User: A tryptophan, the bulkiest of side chains, sits on a helix at the site of interest on ribonuclease P/MRP protein subunit POP5 from cartilaginous fish. What does a minibinder need to suit this surface?

The target is: MVRFKSRYFLCEIVFENPESRQWMEDKNVFKAVKDAIVQTHGDFGHSCCALRLIVKYLNAYTGIALLRCRKEFYRMLWSALPFITFLENKNQKYPCFFNTLHVGGTIRTSQKFLIQYNRKQLHLLLKDCTTDAERNSIQKSILSCSFKWPKDVHPQHRDDEMEDDDTE

The starting binder, 71 residues long, is: ESALEKLYELYENSDNPRVYAFAKNLAELYEEDPEEAKITIRIYAKRLPDSKSFKPIREVLKEVIDEILSQ

Co-folded model of the target and the binder:
Amino acid sequence: MVRFKSRYFLCEIVFENPESRQWMEDKNVFKAVKDAIVQTHGDFGHSCCALRLIVKYLNAYTGIALLRCRKEFYRMLWSALPFITFLENKNQKYPCFFNTLHVGGTIRTSQKFLIQYNRKQLHLLLKDCTTDAERNSIQKSILSCSFKWPKDVHPQHRDDEMEDDDTE
Amino acid sequence: ESALEKLYELYENSDNPRVYAFAKNLAELYEEDPEEAKITIRIYAKRLPDSKSFKPIREVLKEVIDEILSQ
Repeated sequence: MVRFKSRYFLCEIVFENPESRQWMEDKNVFKAVKDAIVQTHGDFGHSCCALRLIVKYLNAYTGIALLRCRKEFYRMLWSALPFITFLENKNQKYPCFFNTLHVGGTIRTSQKFLIQYNRKQLHLLLKDCTTDAERNSIQKSILSCSFKWPKDVHPQHRDDEMEDDDTE
Repeated sequence: ESALEKLYELYENSDNPRVYAFAKNLAELYEEDPEEAKITIRIYAKRLPDSKSFKPIREVLKEVIDEILSQ
């Protein structure tokens, strides 16, 4: 069995219209990433990078995505992300861009970064609150701010996958 | 080295969040692998669309491409 190492891209997908986040799906995020790789590196580059490319996590409420690719080709993904200018759903284009928050070799380092990032973003939202209802909701979220990947994010029993220690 | 400093200056001074994300992404790629960043910027120069939506990104490229490629 062939083993490979992975790289994980923690991305925030920022929409021109924030309400467009509701249209995020694994399929349209994957297609946007795939199309960007083809646009920058051609079909050959796509074949190299996309074989193990997957959307490991997507939260349409926050705009956060976790992408996995092979370690050997992760720079292709990294260089392709700026070419993404929209997500497409039902023949509608929703203008956006990808903000790469963290690139690492393990899901755990991505989780750690995301928890701190989310807490920081919630504190920033508190500064803009104008109603007690909104303030109380955000404060409750900060107090309960923890994150656990959904069960299907972690490899359960995969001899063909190794994680790389990339804590920097 | 001076290319990386120019990239940091560009995204620290930008009020366009798309320019900010682009310049930061390129700077981080350059820190990780300068040779790959040179290849990437050549790809950008050749393949970025001429559309209005990419104009701010093409402007960033014009400011950094000679610096990065001459290093």

Reply: Each round tests substitutions against the incumbent, the best design so far. Every structure and outcome here is computed, and none is measured.

User: What does F22→V do in the binder's second helix?

Reply: Predicted affinity is lower. Valine is smaller than phenylalanine and less suited to a helix, which may matter, but neither this variant nor the starting design has a reliable placement on the target, so contacts cannot explain it.

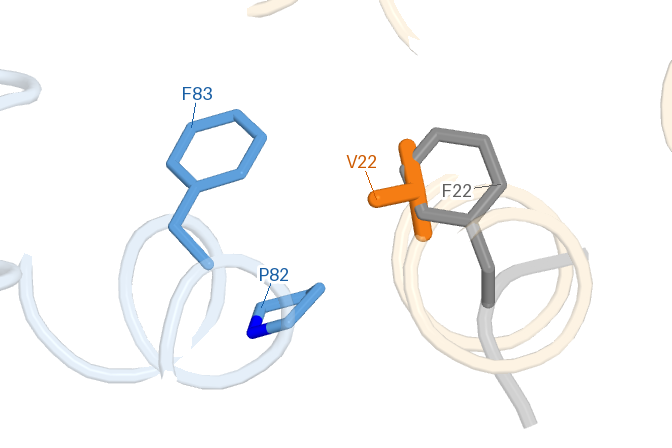
F22→V near target P82 and F83, with the old side chain gray, the new one orange and target residues blue. These views use one predicted model apiece and draw its polar contacts as dashes; only those that persist from model to model count as bonds in the text.

User: And N25→Q together with R47→K?

Reply: The pair is computed to be unfavorable. Both changes are conservative, lengthening an amide in helix 2 and keeping a positive charge in helix 3. The binding mode remains uncertain, and their effects cannot be separated.

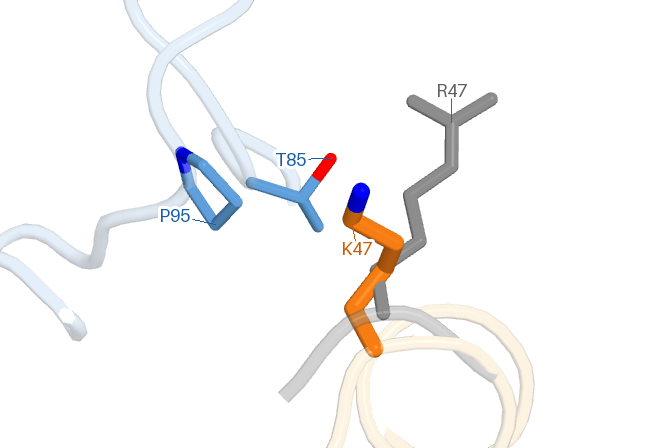
R47→K near target T85 and P95, with the old binder laid onto the new pose.

User: What about L48→F, in the loop after helix 3?

Reply: Predicted binding is reduced. An aromatic ring replaces a branched aliphatic side chain, and there are no dependable contacts before or after to say why it fares worse.

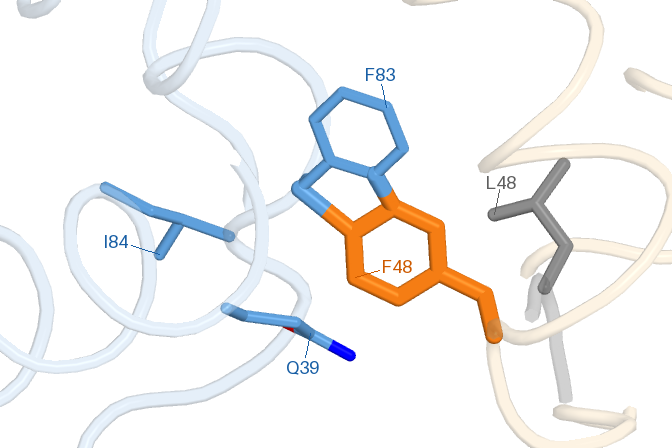
L48→F near target Q39, F83 and I84, with the old binder superimposed on the new pose.

User: How does its neighbor, P49→L, fare?

Reply: It is predicted to be harmful. Proline restricts the backbone, so leucine might loosen this loop, but that is a guess while the binder's position is unresolved.

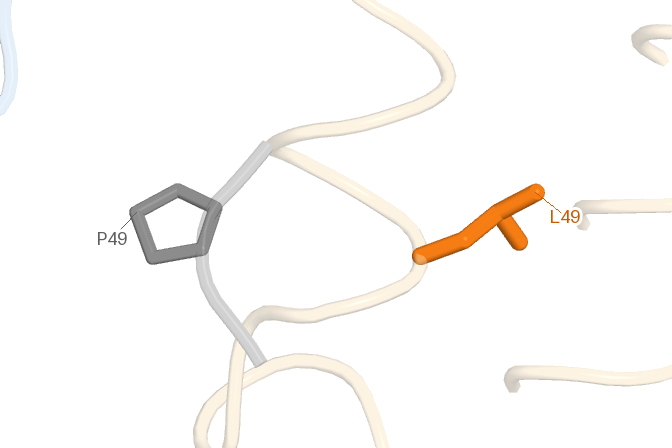
P49→L, with the old binder overlaid on the new pose and no target residue close enough to draw.

User: What happens with F22→Y?

Reply: The design is less likely to bind, by the model. Tyrosine keeps the ring and adds a hydroxyl, so ring loss cannot account for both results at this position. Again there is no trustworthy complex to inspect.

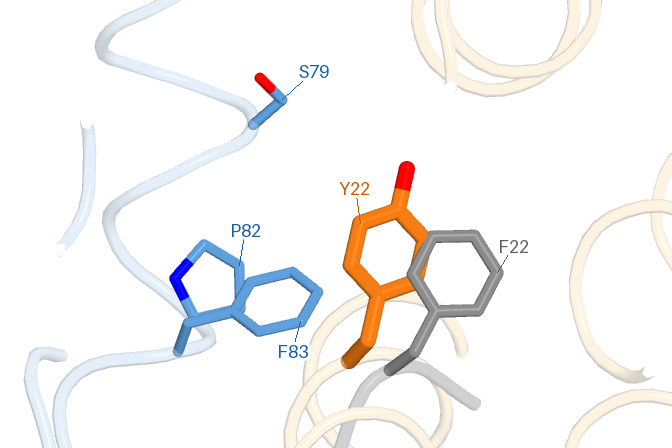
F22→Y near target S79, P82 and F83, with the old binder aligned to the new pose.

User: And L29→F with L48→K?

Reply: Together they lower predicted affinity. Helix 2 gains a ring and the loop gains a positive charge, but the docking stays uncertain and neither can be singled out.

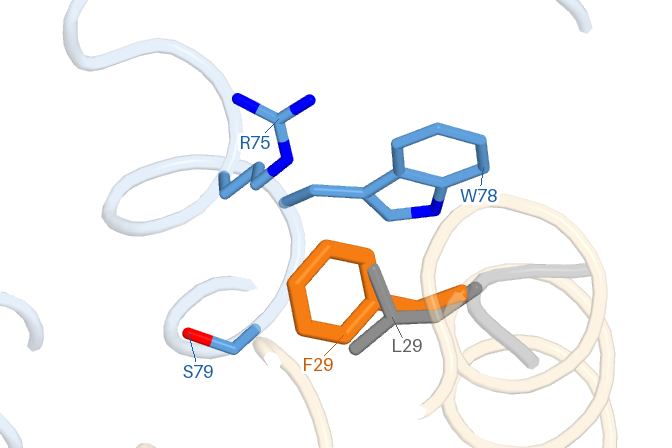
L29→F beside target R75, W78 and S79.

User: What does A21→V do?

Reply: Predicted binding is essentially unchanged. The extra bulk in helix 2 does not settle the binder onto the target, and the starting design remains the incumbent.

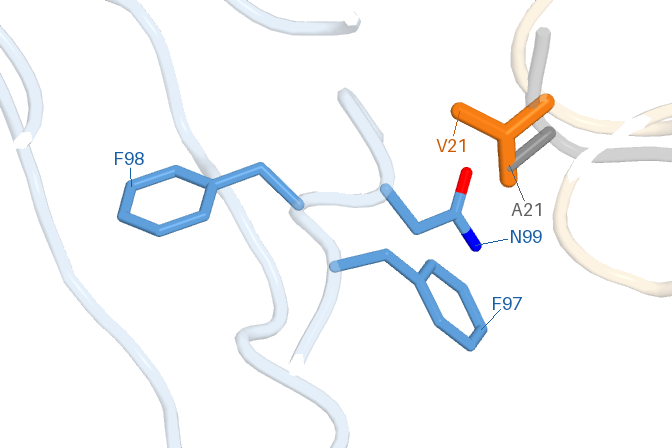
A21→V beside target F97, F98 and N99.

User: How about I39→Y, in helix 3?

Reply: Predicted binding is improved, and Y39 is carried forward. The binder now has a credible placement, with the tyrosine just grazing target H41. So faint a contact does not really explain the gain.

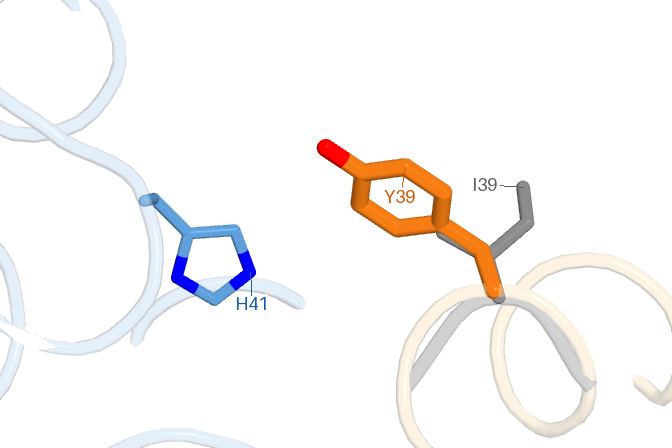
I39→Y beside target H41.

User: What comes of N25→I?

Reply: Predicted affinity is higher, so I25 joins the incumbent. The asparagine only brushes target W78 and T100, whereas isoleucine rests against W78 and P82. The tryptophan and proline rings offer a largely nonpolar surface, which probably suits a hydrocarbon side chain better than an amide that must shed water to be buried.

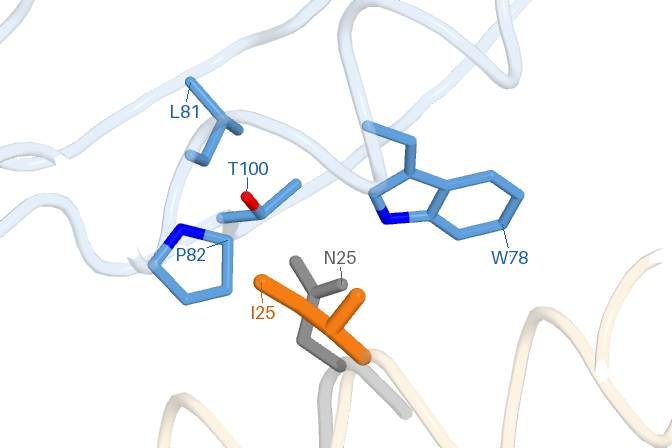
N25→I among target W78, L81, P82 and T100.

User: And R18→Y, near the start of helix 2?

Reply: On this incumbent it is computed to be strongly unfavorable. Binder R18 donates a hydrogen bond to the backbone of target P82, and with tyrosine the binder no longer docks convincingly. The arginine may be helping to hold this arrangement in place.

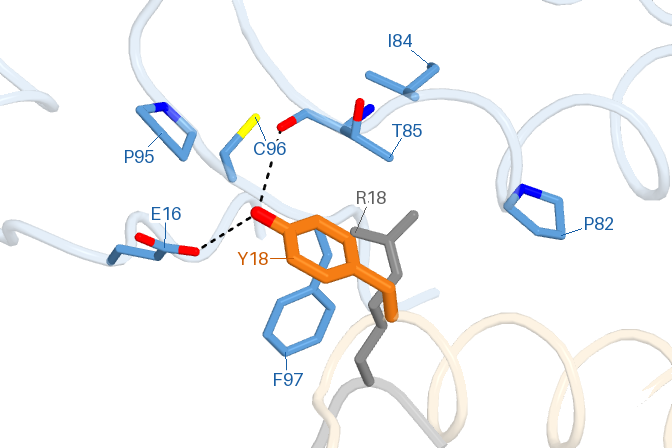
R18→Y near target P82, T85 and F97.

User: What if R18→Y comes with R47→D?

Reply: Predicted binding is greatly reduced, and the placement again becomes unreliable. In the incumbent, binder R47 hydrogen-bonds to the backbone of target Q39 and lies against F83. This variant thus removes two arginines that grip the target's backbone, although the tyrosine alone already produces a large drop.

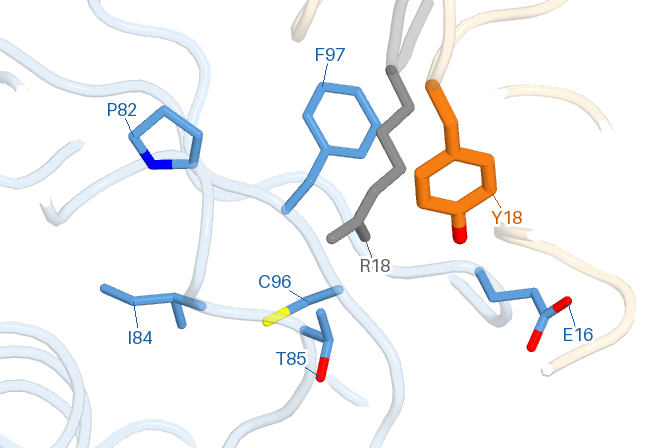
R18→Y near target E16, P82, I84 and F97.

User: How do I25→L and I43→Y fare together?

Reply: The combination is predicted to be harmful. Leucine meets target W78 and P82 just as isoleucine does, and Y43 in helix 3 keeps the contact with target T40 while adding a hydrogen bond to its backbone. Elsewhere, however, binder E32 loses its salt bridge to target R75. That loss may outweigh the new bond, though it cannot be assigned to either substitution.

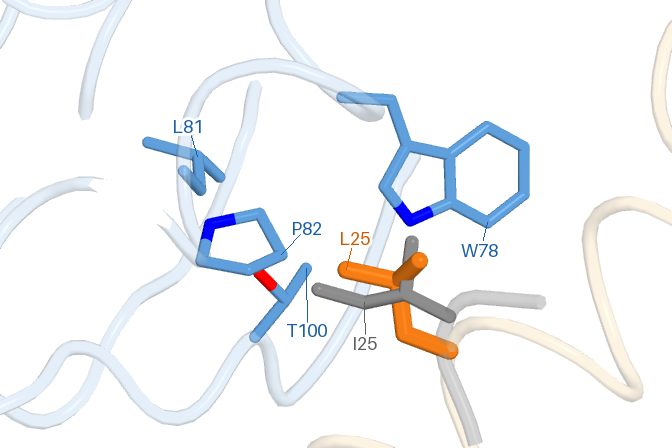
I25→L among target W78, L81, P82 and T100.

User: What about L29→M with R47→E?

Reply: This design is more likely to bind, by the model, and both substitutions are kept. Binder L29 touches target R75, W78 and S79, and methionine retains the latter two. Glutamate at 47 still leans on target F83 but gives up the bond to the Q39 backbone. Flexible methionine may fit the tryptophan better, or the charge reversal may suit a target rich in basic residues. The contacts show no clear gain, and neither change is tested alone.

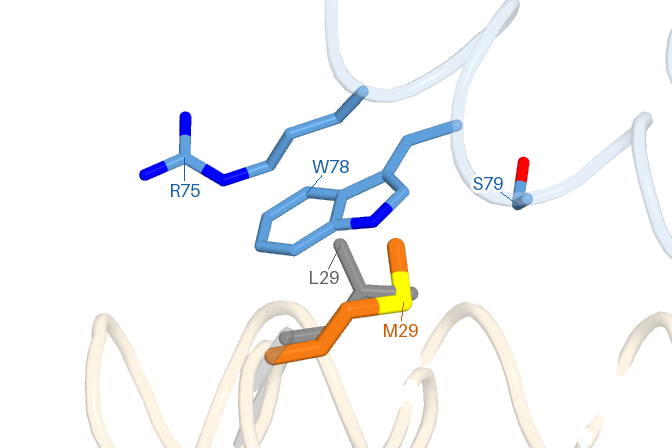
L29→M beside target R75, W78 and S79.

User: What does L26→Y do in helix 2?

Reply: Predicted affinity is much lower. Neither residue makes lasting contact with the target, yet the interface rearranges. Binder R18 leaves target F97 and gains a bond to the I84 backbone, while binder F22 and M29 pick up target F83 and R75, respectively. A larger, more polar side chain may disturb the binder's own packing, which added contacts would not necessarily offset.

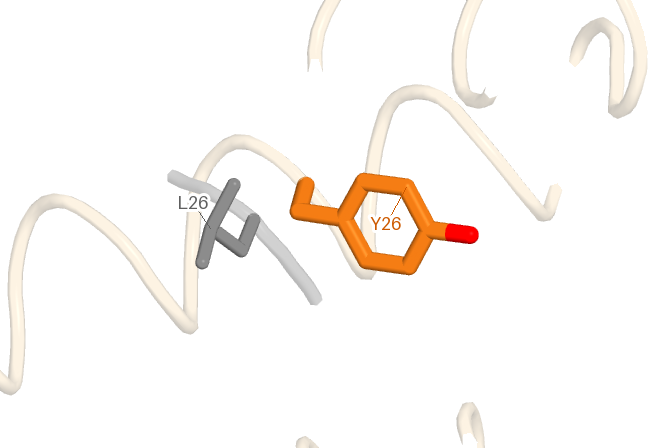
L26→Y, with no target residue near enough to draw.

User: And R18→H?

Reply: It is predicted to be harmless but no advance, so the incumbent stays. Histidine lies against target T85, replacing arginine's bond to the P82 backbone and its contact with F97. Binder Y20 reaches target F97, binder A21 moves from F97 to P82, and binder F22 takes over from P49 on target F83. These exchanges plausibly cancel out.

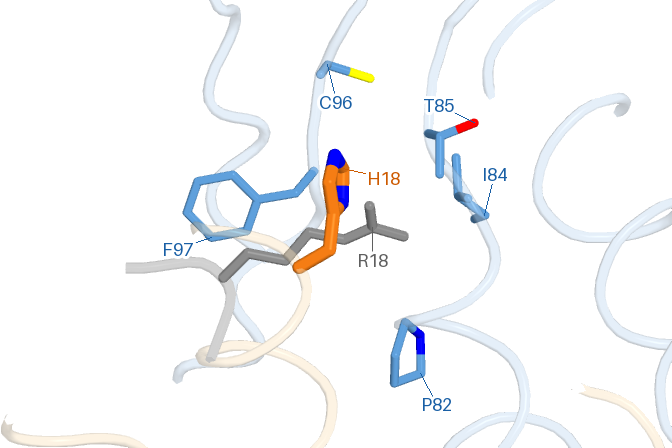
R18→H near target P82, T85 and F97.

User: How does R18→Y fare alongside S53→R?

Reply: The pair is computed to be unfavorable. Binder Y18 trades arginine's P82 backbone bond for a hydrogen bond to target E16, and sits against T85, C96 and F97. In helix 4, serine 53 only skims target T85, and arginine does little more, skimming E16 as well. Binder A21 and F22 gain contacts with target P82 and F83, respectively, but binder P49 and F54 both leave F83. The long, charged R53 seems to find little to hold.

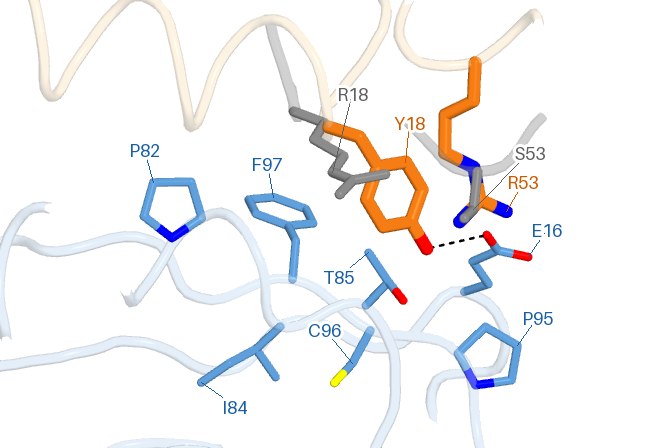
R18→Y and S53→R near target E16, T85, C96 and F97.

User: And R18→Y alone, on the present incumbent?

Reply: Predicted binding is improved, and this becomes the incumbent. The binder shifts on the target. Where arginine bonds to the P82 backbone, tyrosine hydrogen-bonds to the T85 backbone and to H154, and nestles among target T85, F97, W149, P150 and V153. A ring with a polar tip appears well matched to this mostly nonpolar pocket. Binder D15 also engages target K148 through packing, a salt bridge and a bond between backbones, while binder L48, P49 and F54 release target F83.

This same substitution is predicted to be very harmful before L29→M and R47→E are present, so its value depends on one or both of them. The previous round differs from this one only by S53→R, which marks that arginine as the liability there.

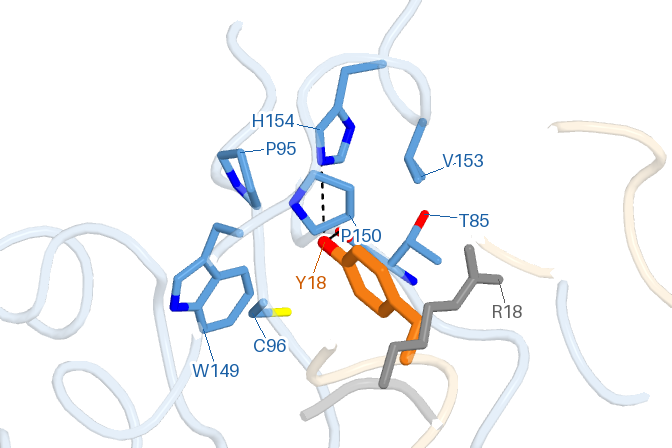
R18→Y among target T85, W149, P150, V153 and H154, with the old binder laid onto the new pose.

User: What does E59→P do in helix 4?

Reply: The design is far less likely to bind, by the model, and the incumbent stands. Position 59 has no persistent target contact with either residue, yet the binder moves and its D15 loses every interaction with target K148. Proline lacks the backbone hydrogen that a helix needs for its internal bonds, so a distortion probably spreads to the interface.

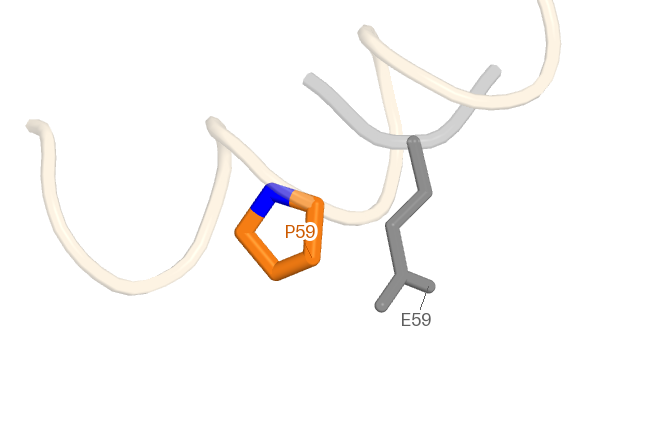
E59→P, with no target residue within drawing range.

User: Which design comes out best overall?

Reply: The one carrying R18→Y, N25→I, L29→M, I39→Y and R47→E. Its predicted binding is greatly improved over the start, and its interface is modelled with confidence.

Its sequence is: ESALEKLYELYENSDNPYVYAFAKILAEMYEEDPEEAKYTIRIYAKELPDSKSFKPIREVLKEVIDEILSQ

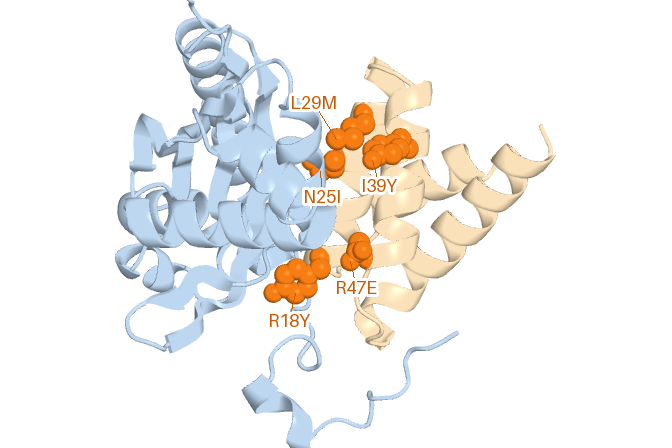
The whole final complex, with the target pale blue, the binder pale orange and side chains that differ from the start as orange spheres.

User: So what does this target want from a binder?

Reply: The predictions favor a nonpolar face on helix 2 with charged partners at either end. Binder I25 covers target W78 and P82, with M29 and E28 also against W78. Binder A21 and F22 share P82, and F22 reaches F83. Near the start of the helix, binder P17 and Y20 meet target F97 and F147, while tyrosine at 18 supplies both packing and hydrogen bonds between target T85 and the loop from W149 to H154. That tyrosine is favored only in the design that has M29 and E47 and keeps S53.

At the edges, the modelled interface uses acidic side chains: binder D15 for target K148, and binder E32 and D33 for target R75. Binder K24 and Y44 bond to the backbones of target T100 and S79, respectively, and binder Y44 and E47 lie against target F83. A small polar residue suits position 53, where serine bonds to target D152. Binder Y39 is computed to help when introduced, though it makes no steady contact in the final complex.

The predictions argue against proline at 59, tyrosine at 26 and arginine at 53, and, more tentatively, against valine or tyrosine at 22 and changes that cost binder E32 its salt bridge. They also favor retesting a substitution once other parts of the interface have changed, since its computed effect can reverse.